# A minibinder against a Rieske protein from Rhabdothermincola

The surface covered by this binder belonged to a Rieske 2Fe-2S domain-containing protein from Rhabdothermincola. It consisted mostly of loops and strands, with histidines and aromatic rings in one stretch, an exposed valine and leucine in another, and charged side chains around them.

Target sequence: MGWTPVARSETVEPGAVVEITLDGREVVLWRGRSGVICVMDARCPHQWSPLGAEGRVDGDELVCTAHFWRFDREGCGTKVTVLGRRDPKADIRVHPSRERDGVVEVLLGTAQLEGPPQAEGGVAR

The binder had 63 residues and laid two helices against this surface.

Starting design: GRSPEEVMRAFMDALRENMQDFEEEFRREAAGKSPEEAMELFMYMMMLFIQQQMPYLMVIIAQ

The predicted pose of the binder on its target:
Amino acid sequence: MGWTPVARSETVEPGAVVEITLDGREVVLWRGRSGVICVMDARCPHQWSPLGAEGRVDGDELVCTAHFWRFDREGCGTKVTVLGRRDPKADIRVHPSRERDGVVEVLLGTAQLEGPPQAEGGVAR
Amino acid sequence: GRSPEEVMRAFMDALRENMQDFEEEFRREAAGKSPEEAMELFMYMMMLFIQQQMPYLMVIIAQ
């Protein structure tokens, strides 16, 4: 139980959104302008949109293009209106991650500590 | 992996919700404006709205 290598750092270029499966859980790997890796659940908490396909990086936020919810690197969600007002929204789960020796690593919890989330087509936290 | 019907339905549902948000924002921002000013605002917001929808549409079409 510990840091798990999941991708080479070079595969997650700035602006890329890479979807992978870790222990039966879909996640996205991305980095914004800061260059800091971020690992989040792969599904937008709003209507379960797949962020691997519908997510776009803008600055240091991941944008779900279906409804334009944005998530910062801490997973804090907002929606930006057409004229630019930011409204708070639900957060997305962020998984601890780091880069070491050209490899992206994710800190996986043990199954006995986290258990499977209850998925009813809804919200993950 | 979704069927074309599921993709279209997801797009139309998202569009409907985004149009409701657009209408609410327009109503708030147009309050007190002349008809000419409101029309200019509407056209501006519509252009921005279309630009917002294009990336989603392109993703959906590429499915």

All structures and binding outcomes described here were predicted by computer, and none was measured. Each mutant was built on the running best, initially the starting design, and compared with it. Changes always refer to binder positions.

## Mutant 1: E25P/F49V

E25P/F49V was predicted to bind far more weakly than the starting design and was discarded. In the binder's first helix, Glu25 had hydrogen-bonded to target Thr81 and to the backbone of target Val82 and Leu83. From the second helix, Phe49 had rested against the same valine.

The mutant could not be placed reliably on the target. Proline cannot make glutamate's hydrogen bonds and tends to disrupt a helix, while valine has much less reach than phenylalanine, so either change could have been responsible.

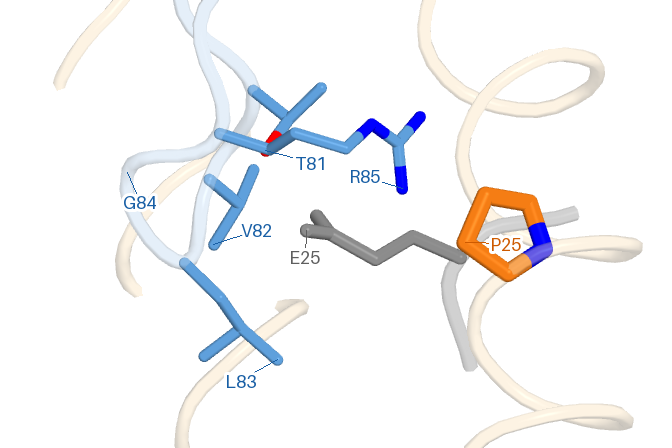
E25P, laid onto the earlier design's pose near target Thr81, Val82 and Leu83, with the old side chain in gray, the new one in orange and target residues in blue. In every panel, a dashed line is a polar contact in that particular model; the discussion ignores those that don't recur across predictions.

## Mutant 2: D13S/I60L

With D13S/I60L, the design was predicted to bind more tightly, and it became the running best. Neither aspartate nor serine at position 13, in the first helix, made a lasting contact. In the second helix, Ile60 had grazed target Glu54, whereas Leu60 had no consistent partner. Binder Glu17 also lost its hydrogen bond to target His67. These contacts did not explain the gain.

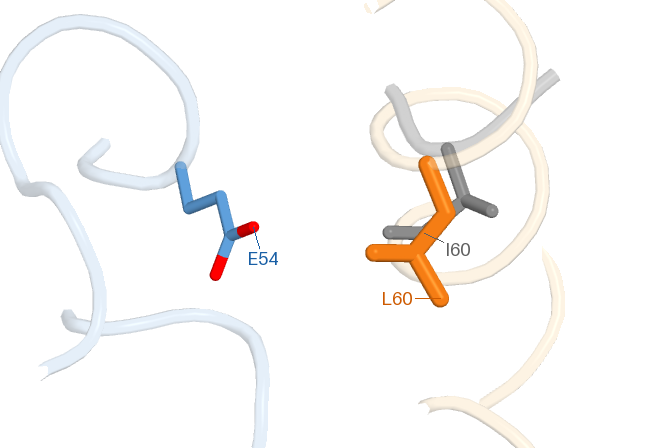
I60L beside target Glu54.

## Mutant 3: A14L

A14L was predicted to bind far more tightly and was carried forward. Ala14, in the first helix, had only just reached target Ala66 and His67. Leucine settled against the target's His67 and Phe68. Elsewhere, binder Glu17 gained a hydrogen bond to target Trp69, and binder Val59 came into contact with target Phe68.

Alanine offers only a methyl group, so the longer leucine probably filled space beside the rings and shielded more nonpolar surface from water. Because the change came alone, the improvement could be assigned to it.

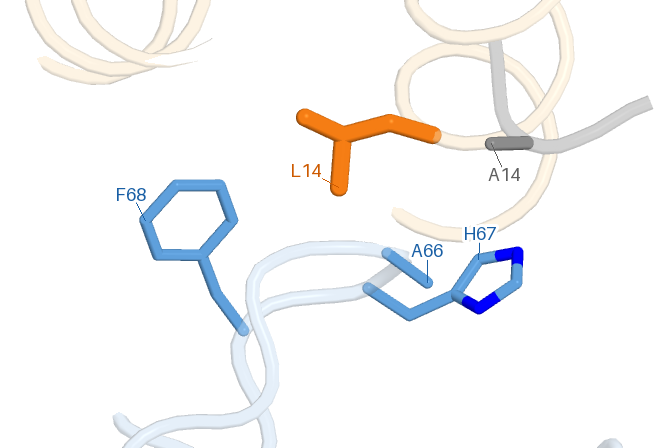
A14L with target Ala66, His67 and Phe68.

## Mutant 4: R2Q/V59R

The R2Q/V59R mutant was predicted to bind far more weakly, leaving the running best unchanged. Arg2, in the binder's opening loop, had formed a salt bridge with target Glu54. Val59, late in the second helix, had nestled against target Arg56, Thr65 and Phe68.

No dependable arrangement of the complex emerged. Glutamine lacks the charge for a salt bridge, and arginine at 59 would put a long, positive side chain in a snug site beside a target arginine. Either could plausibly have upset the interface.

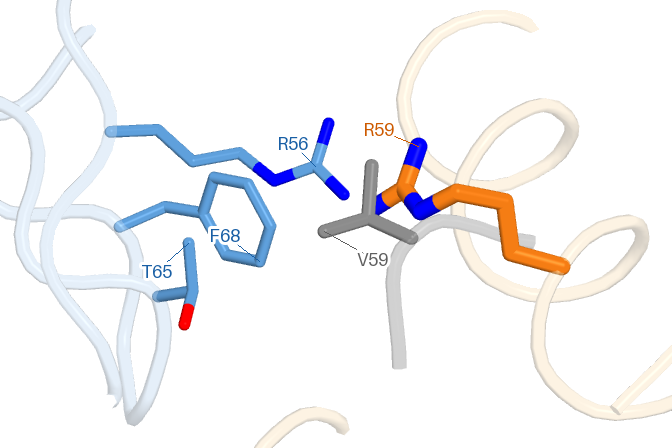
V59R, laid onto the earlier design's pose, with target Arg56, Thr65 and Phe68.

## Mutant 5: N18Q/E29K

N18Q/E29K, a pair of changes in the first helix, was predicted to bind more weakly and was not kept. Gln18 preserved the hydrogen bond that Asn18 had made to target Lys79. Lys29 still lay against target Leu83, but Glu29's salt bridge to target Arg85 was gone, and binder Glu25 paired with that arginine instead. Binder Gln52 lost a hydrogen bond to the backbone of target Val80.

A positive charge near the arginine may have been unfavorable, although the longer side chain at 18 could also have contributed.

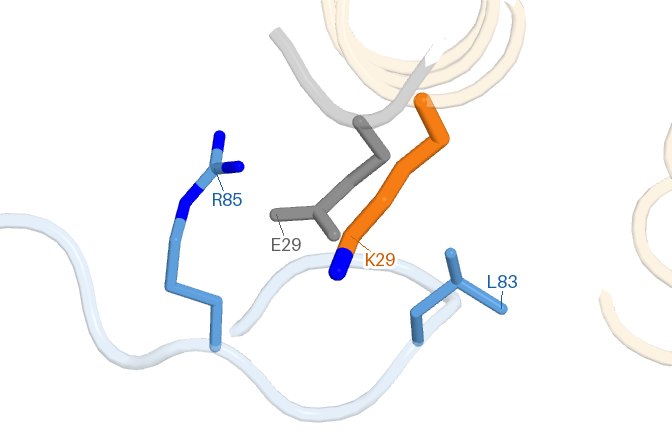
E29K with target Leu83 and Arg85.

## Mutant 6: E17R

On its own, E17R gave a design predicted to bind far more weakly, and it was dropped. Glu17, in the first helix, had hydrogen-bonded to target His46 and Trp69, leaned on His67 and formed a salt bridge with Lys79. Arginine instead reached the target's Thr65 backbone and Ala66.

The wider interface shifted too. Binder Ser13 lost a hydrogen bond to target His67 that it made in the running best, Leu14 left that same histidine, and binder Glu25 lost its hydrogen bond to target Thr81. New packing against target Phe68 and Val82 did not compensate. A bulky positive group probably fitted poorly near the target lysine and displaced the binder.

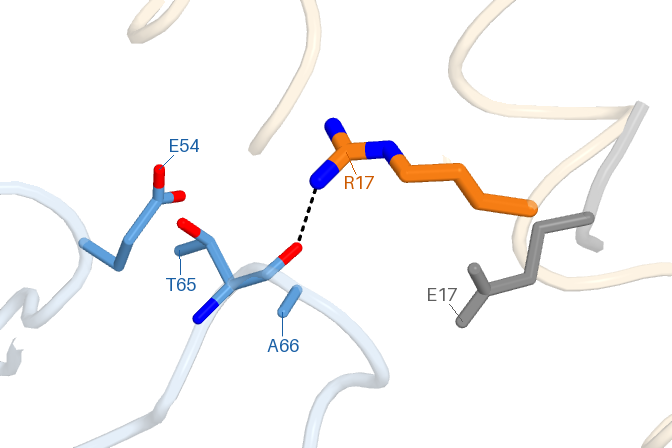
E17R, with the old binder laid onto the new pose, near target Glu54, Thr65 and Ala66.

## Mutant 7: E17D

E17D was predicted to bind about as tightly as the running best, which therefore kept its glutamate. The shorter aspartate retained the contacts with target His46, His67 and Lys79 but missed Trp69. Binder Asp21 gained a salt bridge to target Lys89, binder Gln63 replaced Val59 against target Arg56, and binder Gln52 lost its backbone hydrogen bond to target Val80. The site apparently tolerated a shorter acid, with small adjustments elsewhere.

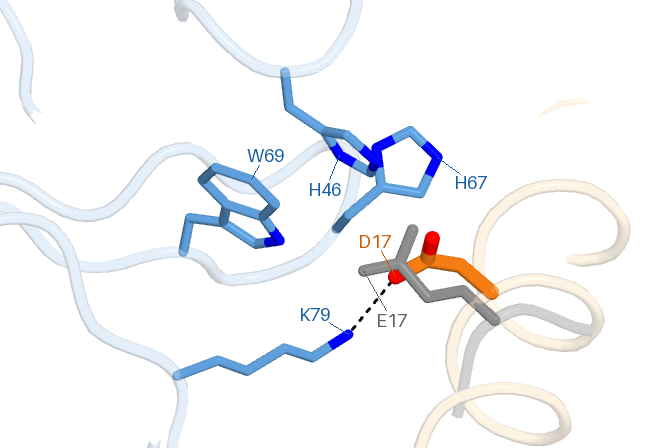
E17D among target His46, His67, Trp69 and Lys79.

## Mutant 8: Y56Q

The design carrying Y56Q was predicted to bind more tightly and took over as the running best. Tyrosine and glutamine at this second-helix position both lay against target Phe68. The only other difference was the loss of binder Gln52's hydrogen bond to the backbone of target Val80, so the contacts offered no clear cause. A slimmer, more flexible side chain may have been easier to accommodate beside the target ring.

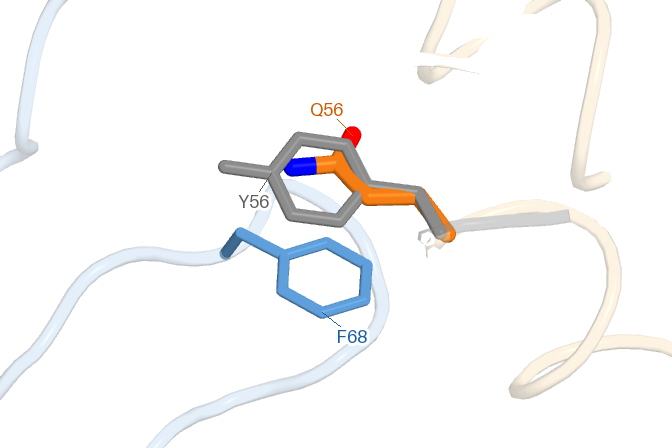
Y56Q beside target Phe68.

## Mutant 9: N18E/F22M

N18E/F22M was predicted to bind far more weakly and was set aside. In the first helix, Glu18 turned asparagine's hydrogen bond with target Lys79 into a salt bridge, and Met22 pressed against target Val82, which Phe22 had only brushed. Binder Glu17 gave up its links to target Trp69 and Lys79 and hydrogen-bonded to target Gln47.

Better-looking local contacts thus did not ensure a better prediction. Another acid next to binder Glu17 and Asp21 may have crowded negative charge together, or losing the phenylalanine may have loosened the binder's own packing.

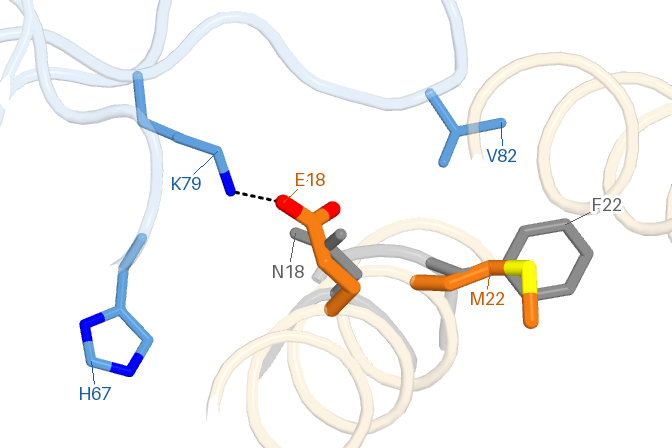
N18E/F22M with target His67, Lys79 and Val82.

## Mutant 10: E29V/Q63I

Predicted binding was essentially unchanged by E29V/Q63I, and neither change was adopted. Val29 stayed against target Leu83 without the salt bridge to target Arg85, which now had the like charge of binder Arg28 nearby. At the binder's tail, Gln63's hydrogen bond to target Thr65 gave way to isoleucine contact with target Glu54, and binder Val59 lost touch with target Arg56. The original polar contacts seemed dispensable, unless the two changes had offset each other.

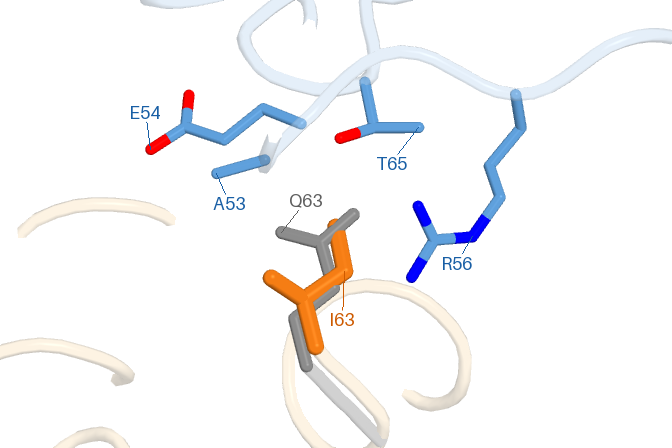
Q63I near target Ala53, Glu54, Arg56 and Thr65.

## Mutant 11: L14F/N18L

L14F/N18L was predicted to bind far more weakly, so the running best stood. Phe14 kept leucine's contact with target Phe68 but not with His67. Leu18 could not hydrogen-bond to target Lys79 and found no stable partner. Binder Arg2 lost its salt bridge to target Glu54, and binder Glu17 its links to target Trp69 and Lys79.

The rigid ring may have fitted less well than leucine, or position 18 may have needed its polar amide. This pairing could not separate the two explanations.

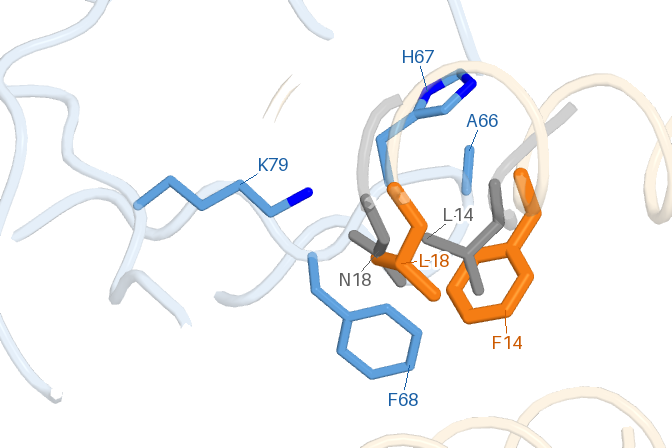
L14F/N18L with target Ala66, His67, Phe68 and Lys79.

## Mutant 12: L48M/L60F

Carrying L48M/L60F in its second helix, the binder was predicted to bind more weakly, and the pair was not retained. Leu48 had sat firmly against target Val82, which methionine only skimmed. Phe60 lay on target Ala66, whereas Leu60 had made just a glancing contact with target Thr65. The salt bridge from binder Arg2 to target Glu54 disappeared. Poorer coverage of the valine, or extra bulk shifting the end of the helix, could have accounted for the decline.

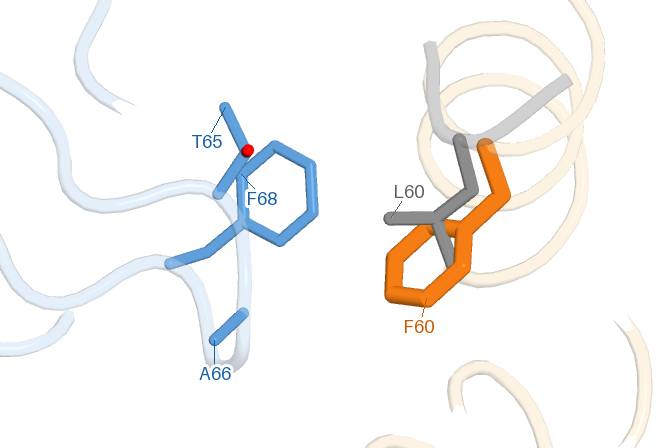
L60F near target Thr65, Ala66 and Phe68.

## Mutant 13: F49L/L60A

F49L/L60A was predicted to bind far more weakly and was rejected. Binder Phe49 had covered target Val82, while Leu60 had scarcely met target Thr65. The mutant's position on the target was too uncertain for new contacts to be read.

Both changes removed hydrophobic bulk, which may have supported the binder's fold as well as the interface. The similar result with E25P/F49V cast suspicion on losing Phe49, although neither mutant isolated it.

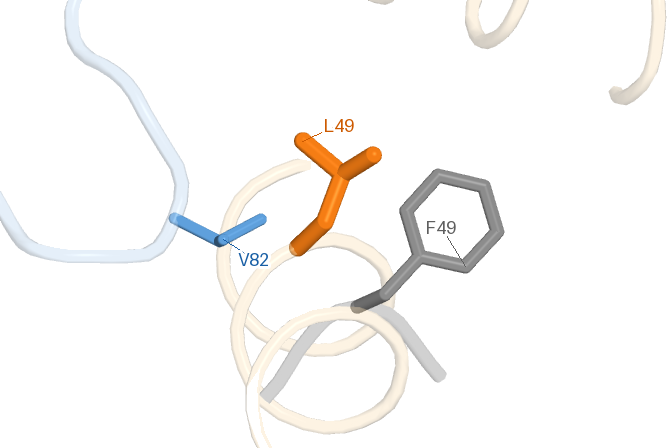
F49L, laid onto the earlier design's pose, beside target Val82.

## Mutant 14: E17Q

With E17Q, the design was predicted to bind about as tightly as before, and glutamate stayed. Gln17 rested against target His46 and His67 without glutamate's hydrogen bonds or its salt bridge to target Lys79. Binder Leu60 made fuller contact with target Thr65.

A negative charge at 17 therefore appeared unnecessary, and arginine's penalty more likely came from its size or positive charge. By the same reasoning, the Glu17 links lost in mutants 9 and 11 were probably not enough to explain those outcomes.

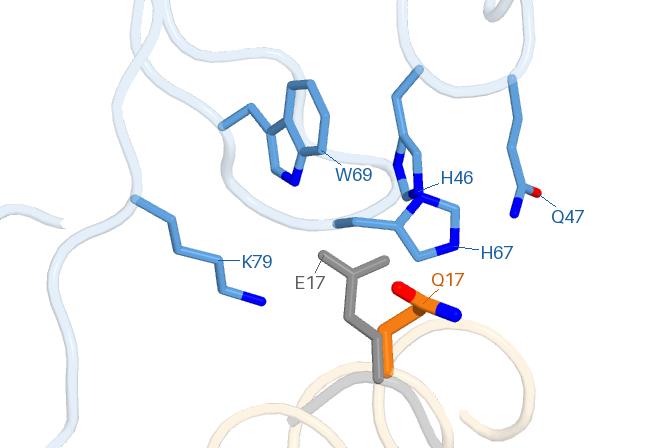
E17Q among target His46, Gln47, His67, Trp69 and Lys79.

## Mutant 15: L60I

L60I, which restored the starting residue, left predicted binding about the same, and leucine was retained. Both isomers made only marginal contact with target Thr65. This hinted that D13S had supplied the gain in mutant 2, though the reversal was made in a design that had since acquired other changes.

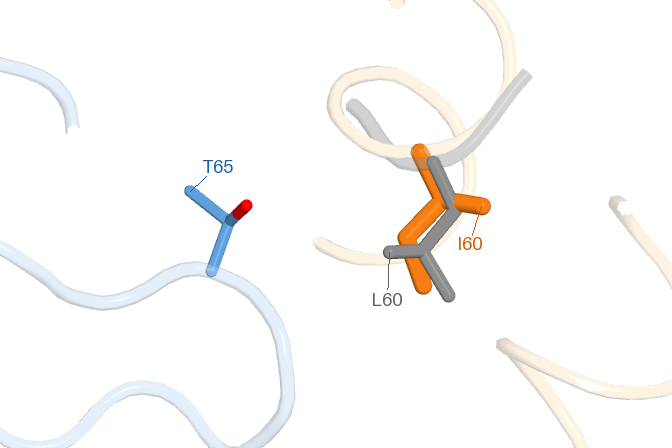
L60I beside target Thr65.

## Mutant 16: L14I/E25Y

The L14I/E25Y mutant was predicted to bind far more weakly and was not carried forward. Ile14 kept contact with target Phe68 but exchanged His67 for Ala66. Tyr25 lay against target Thr81 and Asp87 and hydrogen-bonded to the latter, abandoning glutamate's hydrogen bonds to Thr81 and the backbone of Val82 and Leu83. Binder Glu29 gained packing against target Arg85.

A carboxylate is well suited to accepting hydrogen bonds from a loop's backbone, and tyrosine probably could not fill that role. Isoleucine, which branches closer to the backbone than leucine, may also have fitted poorly.

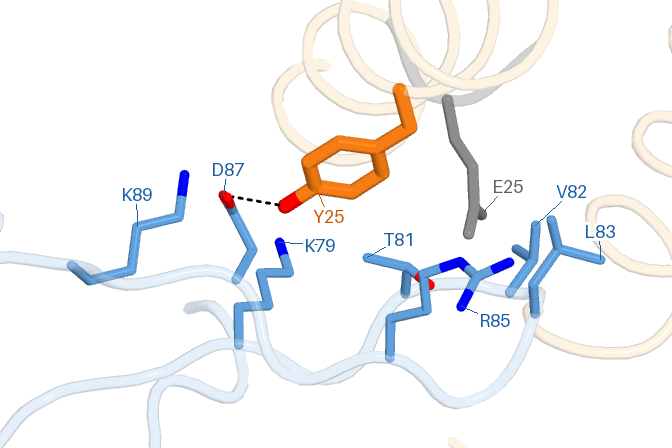
E25Y with target Thr81, Val82, Leu83, Arg85 and Asp87.

## The final design: D13S/A14L/Y56Q/I60L

The best design overall was mutant 8, which combined D13S/A14L/Y56Q/I60L. It was predicted to bind far more tightly than the starting design, with a confidently modelled interface.

Final sequence: GRSPEEVMRAFMSLLRENMQDFEEEFRREAAGKSPEEAMELFMYMMMLFIQQQMPQLMVLIAQ

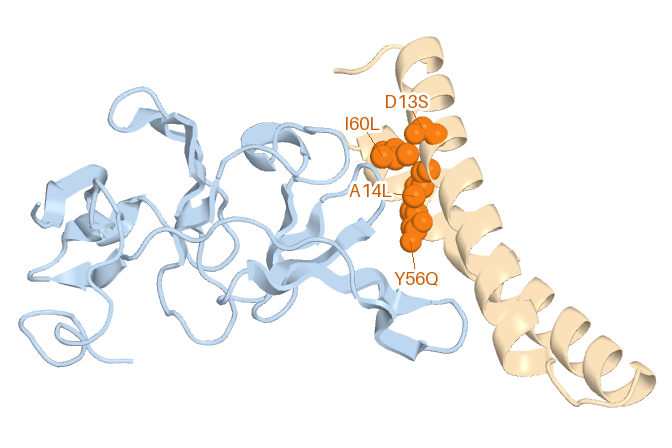
The whole final complex, with the target in pale blue, the binder in pale orange and the side chains that differ from the start as orange spheres.

## What this target wants from a binder

The predictions most clearly favored leucine at binder position 14, against target His67 and Phe68, and also preferred glutamine to tyrosine at 56. At the target's Thr81 to Leu83 stretch, they favored keeping binder Glu25 for hydrogen bonding, with Tyr44, Met45, Leu48 and Phe49 as hydrophobic cover. They also favored retaining binder Asn18 by target Lys79, a compact Val59 by target Arg56 and Phe68, and Arg2 opposite target Glu54. Support for these retained residues came only from contacts or paired changes.

Position 17 accepted glutamate, aspartate or glutamine, position 60 accepted leucine or isoleucine, and serine was the likely preference at 13. The predictions argued directly against arginine at 17. Less directly, they argued against positive charges at 29 or 59, proline or tyrosine at 25, phenylalanine or isoleucine at 14, and smaller side chains at 49.